# Nanobody design against a cyclophilin TM1367-like protein

The target is an archaeal cyclophilin TM1367-like domain-containing protein.

Target sequence: MAQRNADKRSTGRRRRLEERTTAATDGGKPFSVSKILCKARVGSGGEATLGLFRHMAPLTVNAIVRALPLESRANVQPKTMVCLFTTVRVGVEKPRVKFARGDLAFLPSGALICIFAREVESDKPLNPLGRVEEGEEVFDRVRSGDVIRLALVP

Starting nanobody, numbered sequentially: QVQLQESGGGSVQAGGSLTLSCAASGYTGNALAMGWFRQAPGKENEGVAAISSSSGSTTYADSVKGRFTISRDNAKDTVYLRMNSLKPEDTAIYYCASGLFFFLGPGFYSYWGQGTQVTVSS

This is the structural model for those sequences.
């Protein structure tokens, strides 16, 4: 069965998130899938939960979700960020340049998922993706070359 | 506006040494990576070395490891490329670049200097 069917969720309240993005139509009724949970597992140990926010960059988030599960060797800029190269191809979408610790963003030209360890102002526009929800400290221990696997939380 | 100014290029015989300098201005609190790139006639722009200002971490192209050293003086917002054991194949225009990412792909960098010529005679 398709992953999309298992991923459907209707969060009752919401009004604001509802009008930003609509991931899929199930019977024509609106539902808010503003936050999609991913588990990031580090091969050397530890895991974190990432929240992808469809309203921030819907095409980018959808493309990443479609590519899950994905596995990448981490490329660490110490004290700044952990980067994961992907095969996801999307353009610039609702870009920002300012990010805080725990934010996630995507660099289209390098197909990178970036997980920030500090406040930064980027010289390139990045598609915002969401935030680390739990286990943020795991990324402080990641070293370049560590295998990180991202998968949807069922 | 970020500005980068290279200096220190010139001609040298094979086996010699040069040190390139790059002075940065206009953004120093947000320049998290600086790097050196080079372009020889008929070749693509290639990453040589890069350094993270926040950690001091460095990366080098395989072709220059052990011969070139990148360093940074954060107090002066200056990056250096010390080039030893120069070969004719090192002949190129050398460019300083800056951006958030310190990977060796030129597409990762947003700000570029004008370039300085390095010529290595056999």
């Amino acid at each position: 069965m398709a992953q999309r069917n298992a991923d459907k969720r209707s969060t009752g309240r919401r009004r604001r998130l509802e009008e930003r993005t609509t991931a899929a139509t199930d019977g024509g009724k609106p539902f808010s899938v503003s936050k999609i949970l991913c588990k990031a597992r580090v091969g050397s140990g530890g895991e974190a939960t990432l929240g992808l926010f469809r309203h921030m960059a819907p095409l980018t988030v959808n493309a990443i979700v479609r590519a899950l599960p994905l596995e990448s060797r981490a490329n660490v800029q110490p004290k700044t960020m952990v980067c994961l190269f992907t095969t996801v191809r999307v353009g610039v979408e609702k870009p920002r340049v300012k990010f805080a610790r725990g934010d996630l963003a995507f660099l289209p030209s390098g197909a990178l998922i970036c997980i920030f360890a500090r406040e930064v102002e980027s010289d390139k526009p990045l598609n915002p993706l969401g935030r680390v929800e739990e286990g943020e400290e795991v990324f402080d221990r990641v070293r370049s070359g560590d295998v990180i696997r991202l998968a949807l939380v069922p | 506006q970020v500005q980068l100014q290279e200096s220190g290029g010139g001609s040298v015989q094979a086996g010699g040494s040069l040190t390139l300098s790059c002075a940065a201005s206009g953004y120093t609190g947000n320049a998290l990576a600086m790097g050196w790139f080079r372009q020889a006639p008929g070749k693509e722009n290639e990453g040589v070395a890069a350094i993270s200002s926040s950690s001091g971490s460095t990366t080098y192209a395989d072709s220059v490891k052990g011969r070139f050293t990148i360093s940074r003086d954060n107090a002066k917002d200056t990056v250096y490329l010390r080039m030893n054991s120069l070969k004719p194949e090192d002949t190129a225009i050398y460019y300083c670049a800056s951006g958030l990412f310190f990977f060796l792909g030129p597409g990762f960098y947003s700000y570029w200097g004008q370039g300085t010529q390095v010529t290595v005679s056999s």

All structures and binding effects here are computed rather than measured, and they may be mistaken.

Problem 1. Could p.Asn30Ser, p.Leu100Pro and p.Phe101Leu weaken the interaction with the target? Solution. Yes, they are predicted to weaken it greatly. In the starting CDR3, Leu100 makes backbone hydrogen bonds to target Gln77 and Asp123, while Phe101 nestles among target Met81, Cys83, Leu107, Leu112, Cys114 and Leu126. Asn30, in CDR1, has no steady contact. The mutant cannot be placed reliably, but proline's missing amide hydrogen and leucine's smaller bulk are plausible causes. The starting design remains the current lead.

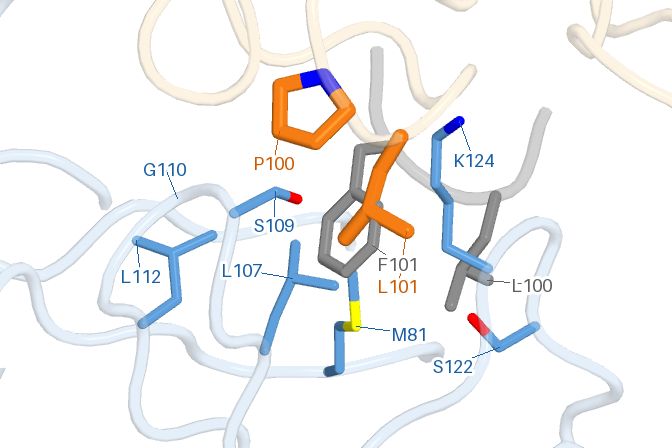
The edits p.Phe101Leu and p.Leu100Pro, with old side chains gray, new ones orange and target residues blue, including Met81, Leu107 and Leu112. Only one of the repeated predictions is pictured each time, with dashes for its possible hydrogen bonds; some don't hold up in repeat predictions, and the text doesn't count them.

Problem 2. Is the mutant with p.Ser55Gly, p.Leu100His and p.Ser110Pro a stronger or weaker binder than the current lead? Solution. Much weaker, by prediction, and it sits differently on the target. His100 rests against target Leu107, Ser109 and Gly110, without leucine's backbone hydrogen bonds. Binder position 110 loses its hydrogen bond to target Asp123, and CDR2 position 55 leaves target Pro78. The loss cannot be assigned to one edit.

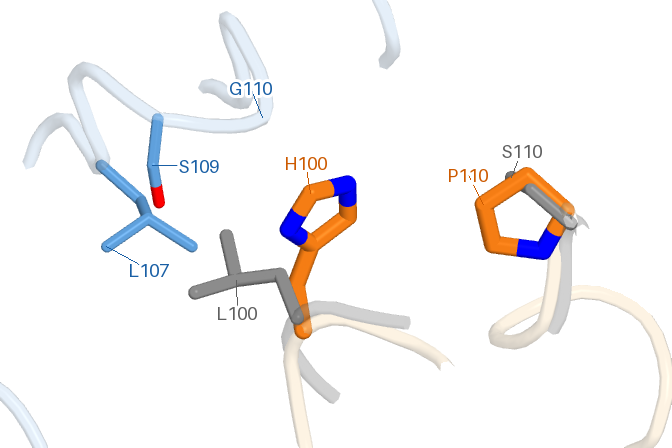
The edits p.Leu100His and p.Ser110Pro with target Leu107, Ser109 and Gly110, the old binder overlaid on the new pose.

Problem 3. Do p.Gly107Ala and p.Ser110Arg improve binding, or are they a liability? Solution. They are a severe predicted liability, and no dependable complex emerges. In the current lead, the backbone of Gly107 hydrogen-bonds to target Lys124, and Ser110 bonds to target Asp123. Alanine may restrict the CDR3 backbone, and arginine may be too long for serine's place, although its charge complements aspartate.

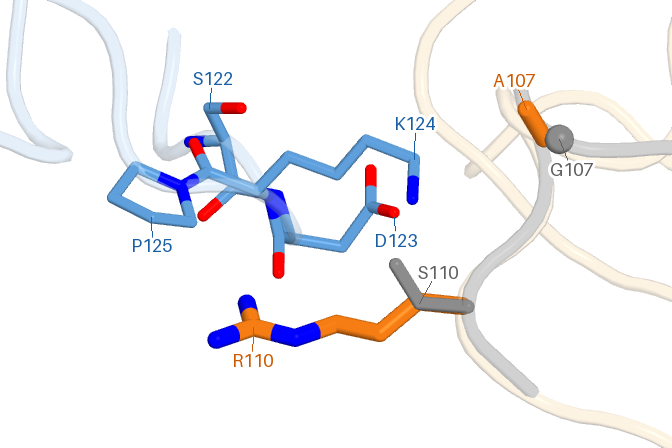
The edits p.Gly107Ala and p.Ser110Arg overlaid on the earlier pose, with target Asp123 and Lys124.

Problem 4. Is p.Gly99Asp bad news for binding? Solution. Yes, predicted binding suffers badly. The binder's Gly99, early in CDR3, only grazes target Asp123, and the mutant has no trustworthy pose. Repulsion between the aspartates is conceivable, but simply adding a side chain could be enough to disturb the loop.

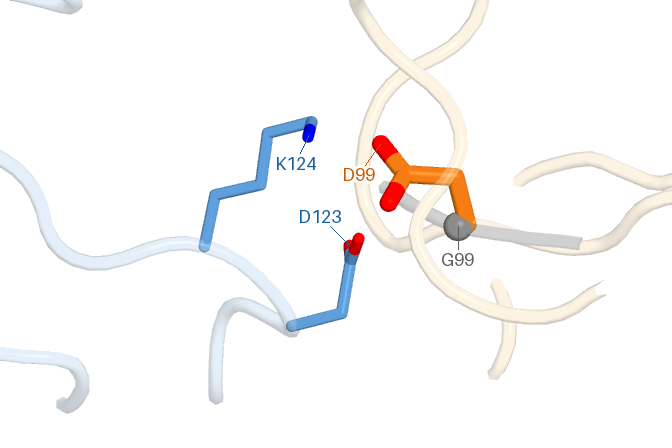
The edit p.Gly99Asp overlaid on the earlier pose, beside target Asp123 and Lys124.

Problem 5. Could p.Gly99Leu weaken the interaction? Solution. Yes, a large weakening is expected, again with no reliable placement. An uncharged side chain fares as poorly as an acidic one near target Asp123, so charge cannot explain both results. More likely, binder position 99 needs glycine's small size or backbone freedom.

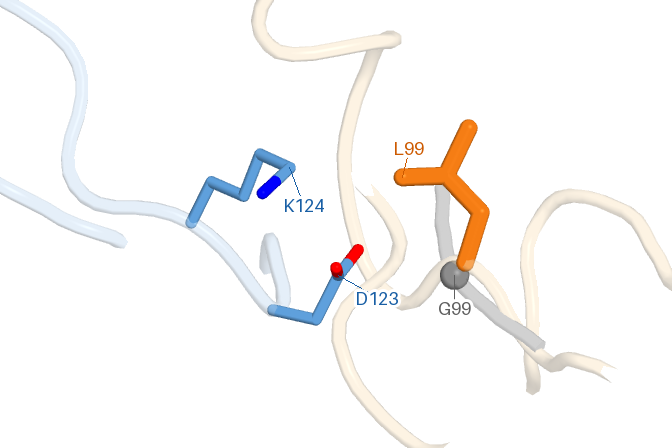
The edit p.Gly99Leu overlaid on the earlier pose, beside target Asp123 and Lys124.

Problem 6. Is the mutant with p.Ser57Lys and p.Phe108Lys stronger or weaker than the current lead? Solution. Far weaker, as modelled. The binder's Ser57 lies against target Pro78, and its Phe108 covers target Phe85, Leu107 and Leu112. A charged lysine probably suits those nonpolar surfaces poorly, though the mutant's position is too uncertain to show either new side chain's contacts.

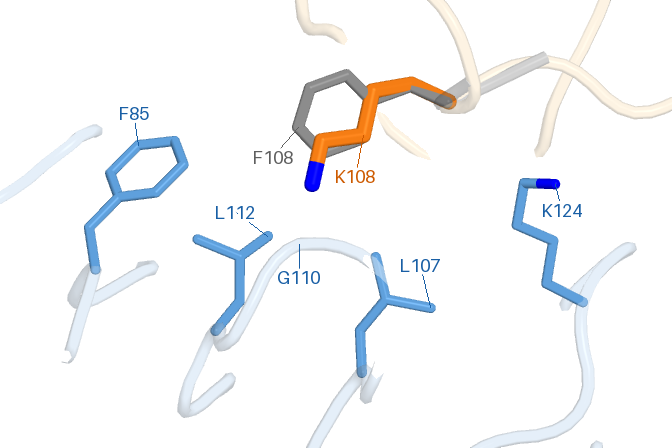
The edit p.Phe108Lys overlaid on the earlier pose, with target Phe85, Leu107 and Leu112.

Problem 7. Do p.Leu32Val and p.Ser110Ala improve binding, or are they a liability? Solution. They are a major computed liability, leaving no credible pose. Leu32 in CDR1 has no steady contact, whereas the binder's Ser110 hydrogen-bonds to target Asp123. Losing the serine hydroxyl is the more obvious suspect, but valine could also reshape CDR1.

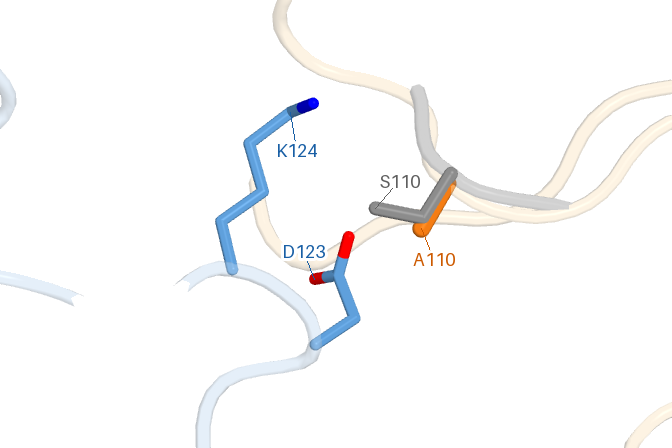
The edit p.Ser110Ala overlaid on the earlier pose, with target Asp123 and Lys124.

Problem 8. Are p.Phe103Tyr and p.Ser110Arg bad news for binding? Solution. Yes, predicted binding falls sharply, and the bound arrangement is uncertain. The binder's Phe103 rests on target Asn75 and Cys83, where an added hydroxyl might not fit. Arginine again replaces the small partner of target Asp123, however, so the effect of tyrosine alone is unknown.

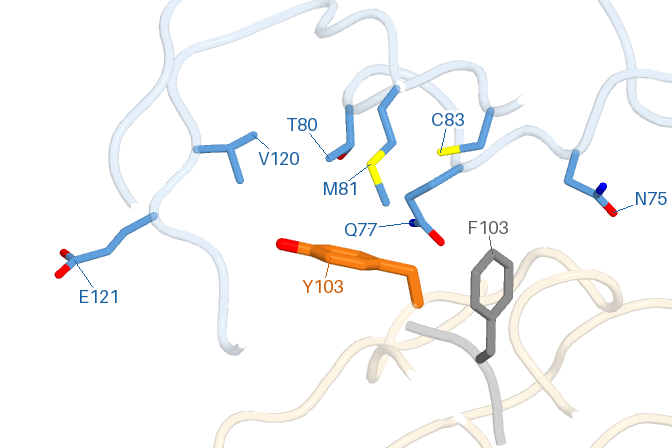
The edit p.Phe103Tyr with target residues including Asn75, Gln77 and Cys83.

Problem 9. Could p.Asn30Leu, p.Leu32Ala and p.Leu100Met weaken the interaction? Solution. Yes, they are predicted to weaken it. Met100 keeps the backbone bonds to target Gln77 and Asp123 and the packing against target Met81 and Ser122. In CDR1, Leu30 finds no steady partner and Ala32 just brushes target Gln77. Elsewhere, binder Ser54 loses its hydrogen bond to target Thr80, and binder Phe108 trades target Phe85 for Gly110. These indirect shifts may account for the decline.

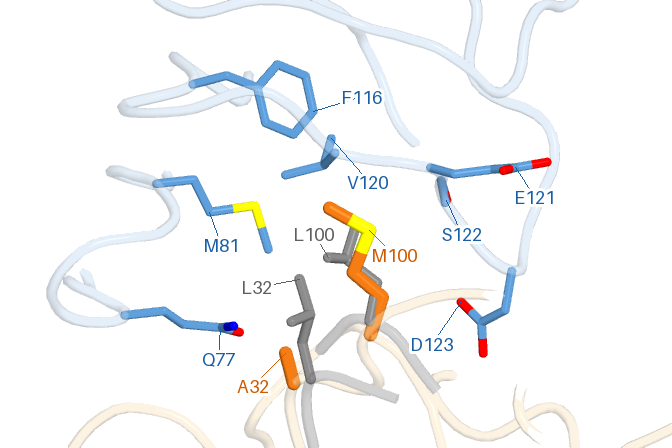
The edits p.Leu100Met and p.Leu32Ala with target Gln77, Met81, Ser122 and Asp123.

Problem 10. Is the mutant with p.Leu100Ala and p.Phe108Val stronger or weaker than the current lead? Solution. It is predicted to be much weaker, with no settled pose. Both CDR3 side chains stay nonpolar but shrink. They probably fall short of the surfaces the originals reach: target Met81 and Ser122 for leucine, and target Phe85, Leu107 and Leu112 for phenylalanine.

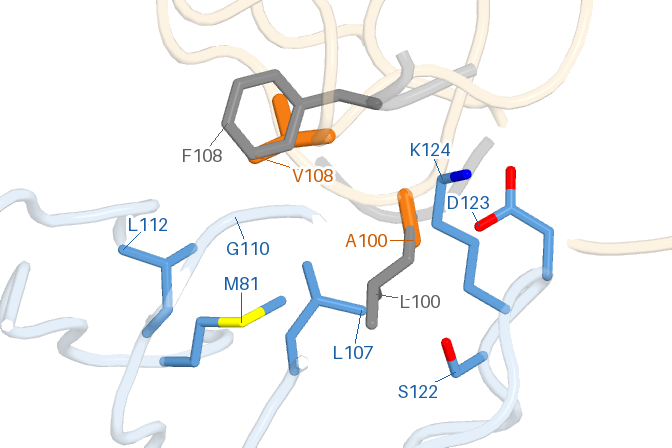
The edits p.Leu100Ala and p.Phe108Val with target Met81, Leu107, Leu112 and Ser122.

Problem 11. Do p.Gly29Lys and p.Ser55Gly improve binding, or are they a liability? Solution. They improve predicted binding. Where CDR1's Gly29 has no steady contact, lysine forms a salt bridge with target Glu119, and neighbouring binder Asn30 now leans on target Arg118. CDR2 gives up Ser55's packing on target Pro78 and Ser54's bond to target Thr80, while binder Phe108 exchanges target Phe85 for Gly110. The new CDR1 contacts plausibly outweigh the losses, though neither edit is tested alone. Both enter the current lead.

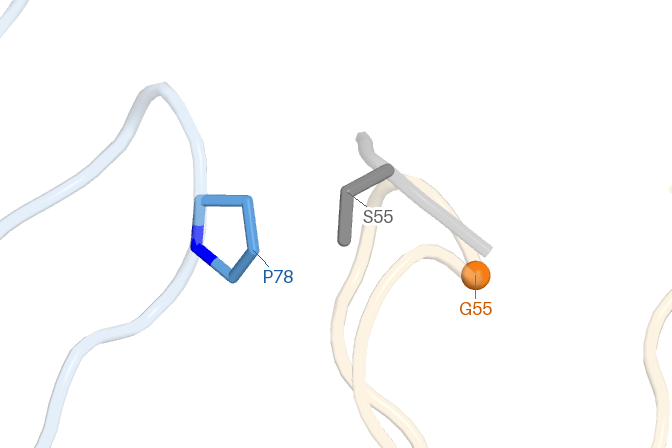
The edit p.Ser55Gly beside target Pro78.

Problem 12. Are p.Phe102Leu, p.Phe108His and p.Ser110Glu bad news for binding? Solution. Yes, modelled binding suffers greatly, and no convincing complex results. In the current lead, Phe102 holds target Gln77 through packing and a backbone hydrogen bond, and Phe108 lies on target Leu107 and Gly110. The edits reduce nonpolar surface and replace the serine beside target Asp123 with a like charge. Any of these changes could contribute.

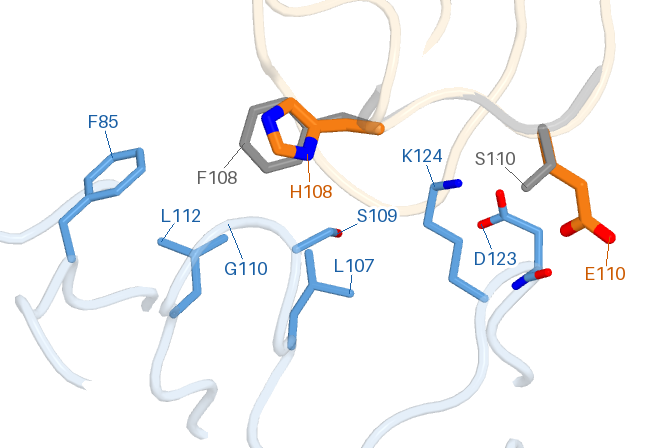
The edits p.Phe108His and p.Ser110Glu overlaid on the earlier pose, with target Leu107, Gly110 and Asp123.

Problem 13. Could p.Asn30Thr and p.Phe108Glu weaken the interaction? Solution. Yes, weaker binding is expected. The binder's Thr30 loses asparagine's hydrogen bond and packing with target Arg118. Its Glu108 only skims target Leu107, Ser109, Asp123 and Lys124, where phenylalanine packs against target Leu107 and Gly110. A new hydrogen bond from binder Ser53 to target Thr80 apparently fails to compensate.

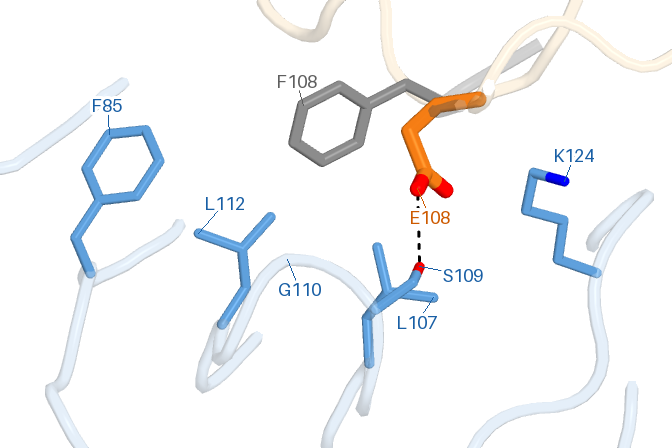
The edit p.Phe108Glu with target Leu107, Ser109, Gly110 and Lys124.

Problem 14. Is the mutant with p.Ser53Gly, p.Phe101Leu and p.Phe108Trp stronger or weaker than the current lead? Solution. Far weaker in the prediction, and its placement is unresolved. The binder's Ser53 only lightly touches target Thr80 and Arg118, so suspicion falls on CDR3. Leucine may underfill the hydrophobic patch around target Leu112 and Cys114, and tryptophan may crowd target Leu107.

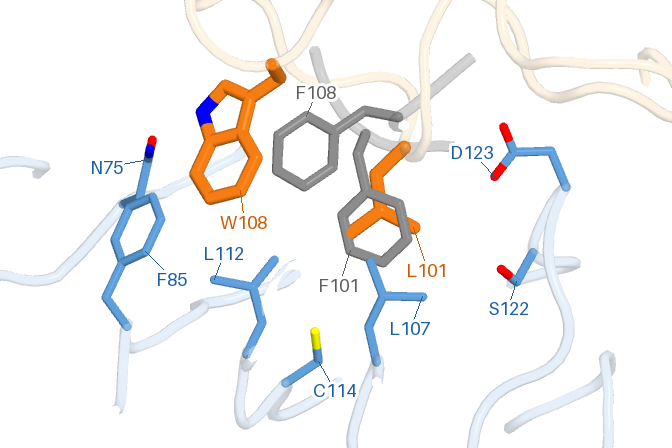
The edits p.Phe101Leu and p.Phe108Trp with target Phe85, Leu107, Leu112 and Cys114.

Problem 15. Does p.Leu32Tyr improve binding, or is it a liability? Solution. It improves computed binding. Leucine at this CDR1 position has no steady contact, but tyrosine packs against target Asp123 and hydrogen-bonds to the backbone of target Glu121 and Asp123. The gain belongs to this single edit, probably because the ring supplies reach and the hydroxyl suits exposed backbone groups. Tyr32 joins the current lead.

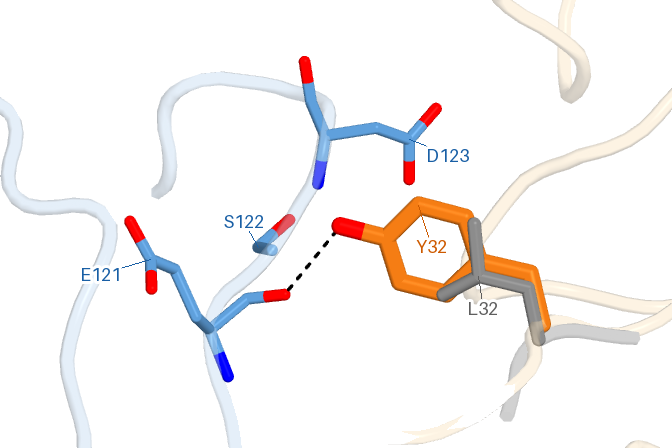
The edit p.Leu32Tyr with target Glu121, Ser122 and Asp123.

Problem 16. Are p.Ser54Asp, p.Ser57Gly and p.Pro106Arg bad news for binding? Solution. No, good news: predicted binding rises. The binder's Asp54 brushes target Pro78, as serine does, and now also target Lys79. Binder position 57 goes from packing against target Pro78 to merely grazing it, and binder position 106 has no steady contact before or after. Attraction to the target lysine may help, but the contacts do not clearly explain the gain. All three edits enter the current lead.

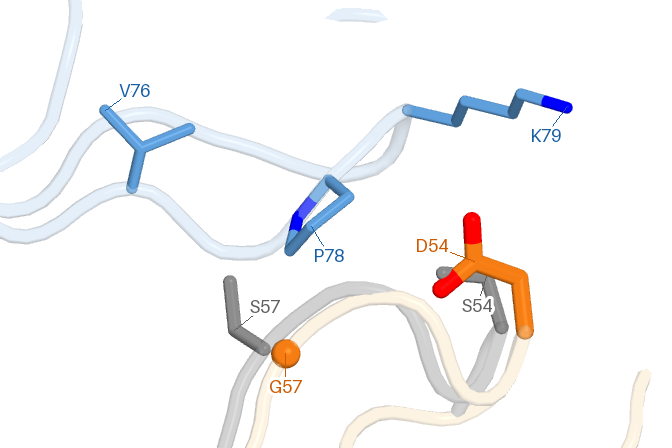
The edits p.Ser57Gly and p.Ser54Asp with target Val76, Pro78 and Lys79.

Problem 17. Could p.Ser53Asp and p.Phe103Ile weaken the interaction? Solution. Unlikely; predicted binding stays similar. In place of serine's glancing contacts, binder Asp53 hydrogen-bonds to target Gln77 and Thr80 and forms a salt bridge with target Arg118. Binder Ile103 retains target Asn75 and Phe85 but loses target Cys83 and Leu112. The polar gains may offset the lost packing. Neither edit is carried forward.

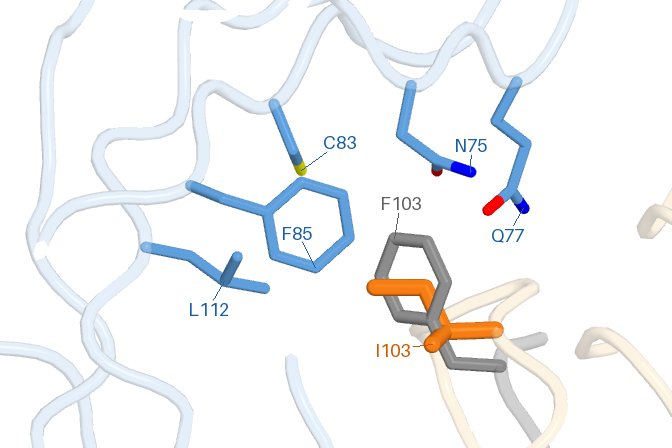
The edit p.Phe103Ile with target Asn75, Cys83, Phe85 and Leu112.

The best design overall is the mutant from Problem 16, predicted to bind far better than the start. It carries p.Gly29Lys, p.Leu32Tyr, p.Ser54Asp, p.Ser55Gly, p.Ser57Gly and p.Pro106Arg.

Final sequence: QVQLQESGGGSVQAGGSLTLSCAASGYTKNAYAMGWFRQAPGKENEGVAAISSDGGGTTYADSVKGRFTISRDNAKDTVYLRMNSLKPEDTAIYYCASGLFFFLGRGFYSYWGQGTQVTVSS

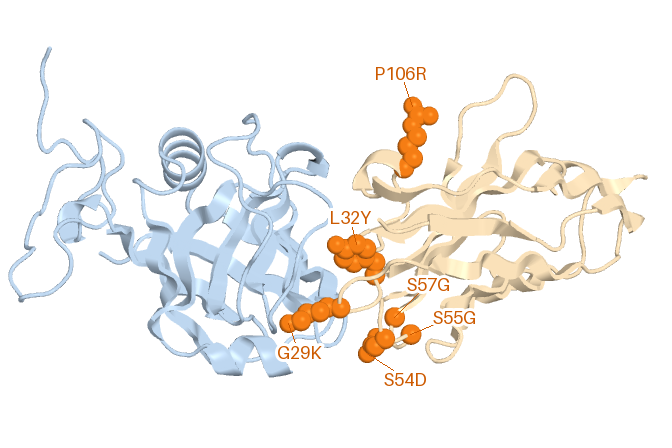
The whole final complex, with the target pale blue, the binder pale orange and side chains that differ from the start as orange spheres.

For this target, the predictions favor a CDR3 that combines large nonpolar side chains with backbone hydrogen bonds. The binder's Leu100, Phe101, Phe103 and Phe108 cover the hydrophobic strand surface around target Met81, Cys83, Phe85, Leu107 and Leu112. The backbones of binder Leu100, Phe102 and Gly107 secure the loop to target Gln77, Asp123 and Lys124. Glycine is favored at binder position 99, and a small hydroxyl side chain seems preferred at 110, although that serine is never replaced alone.

The predicted gains come around this core. The clearest is tyrosine at binder position 32, reaching the backbone of target Glu121 and Asp123. Binder Lys29, Asp54, Gly55, Gly57 and Arg106 are supported only in combination, and the salt bridge to target Glu119 is not among the final design's steady contacts. The predictions also favor keeping binder Asn30 against target Arg118. They argue against adding a side chain at binder position 99, and against combinations that shrink or charge the nonpolar core without compensating contacts, or that remove the serine partner of target Asp123.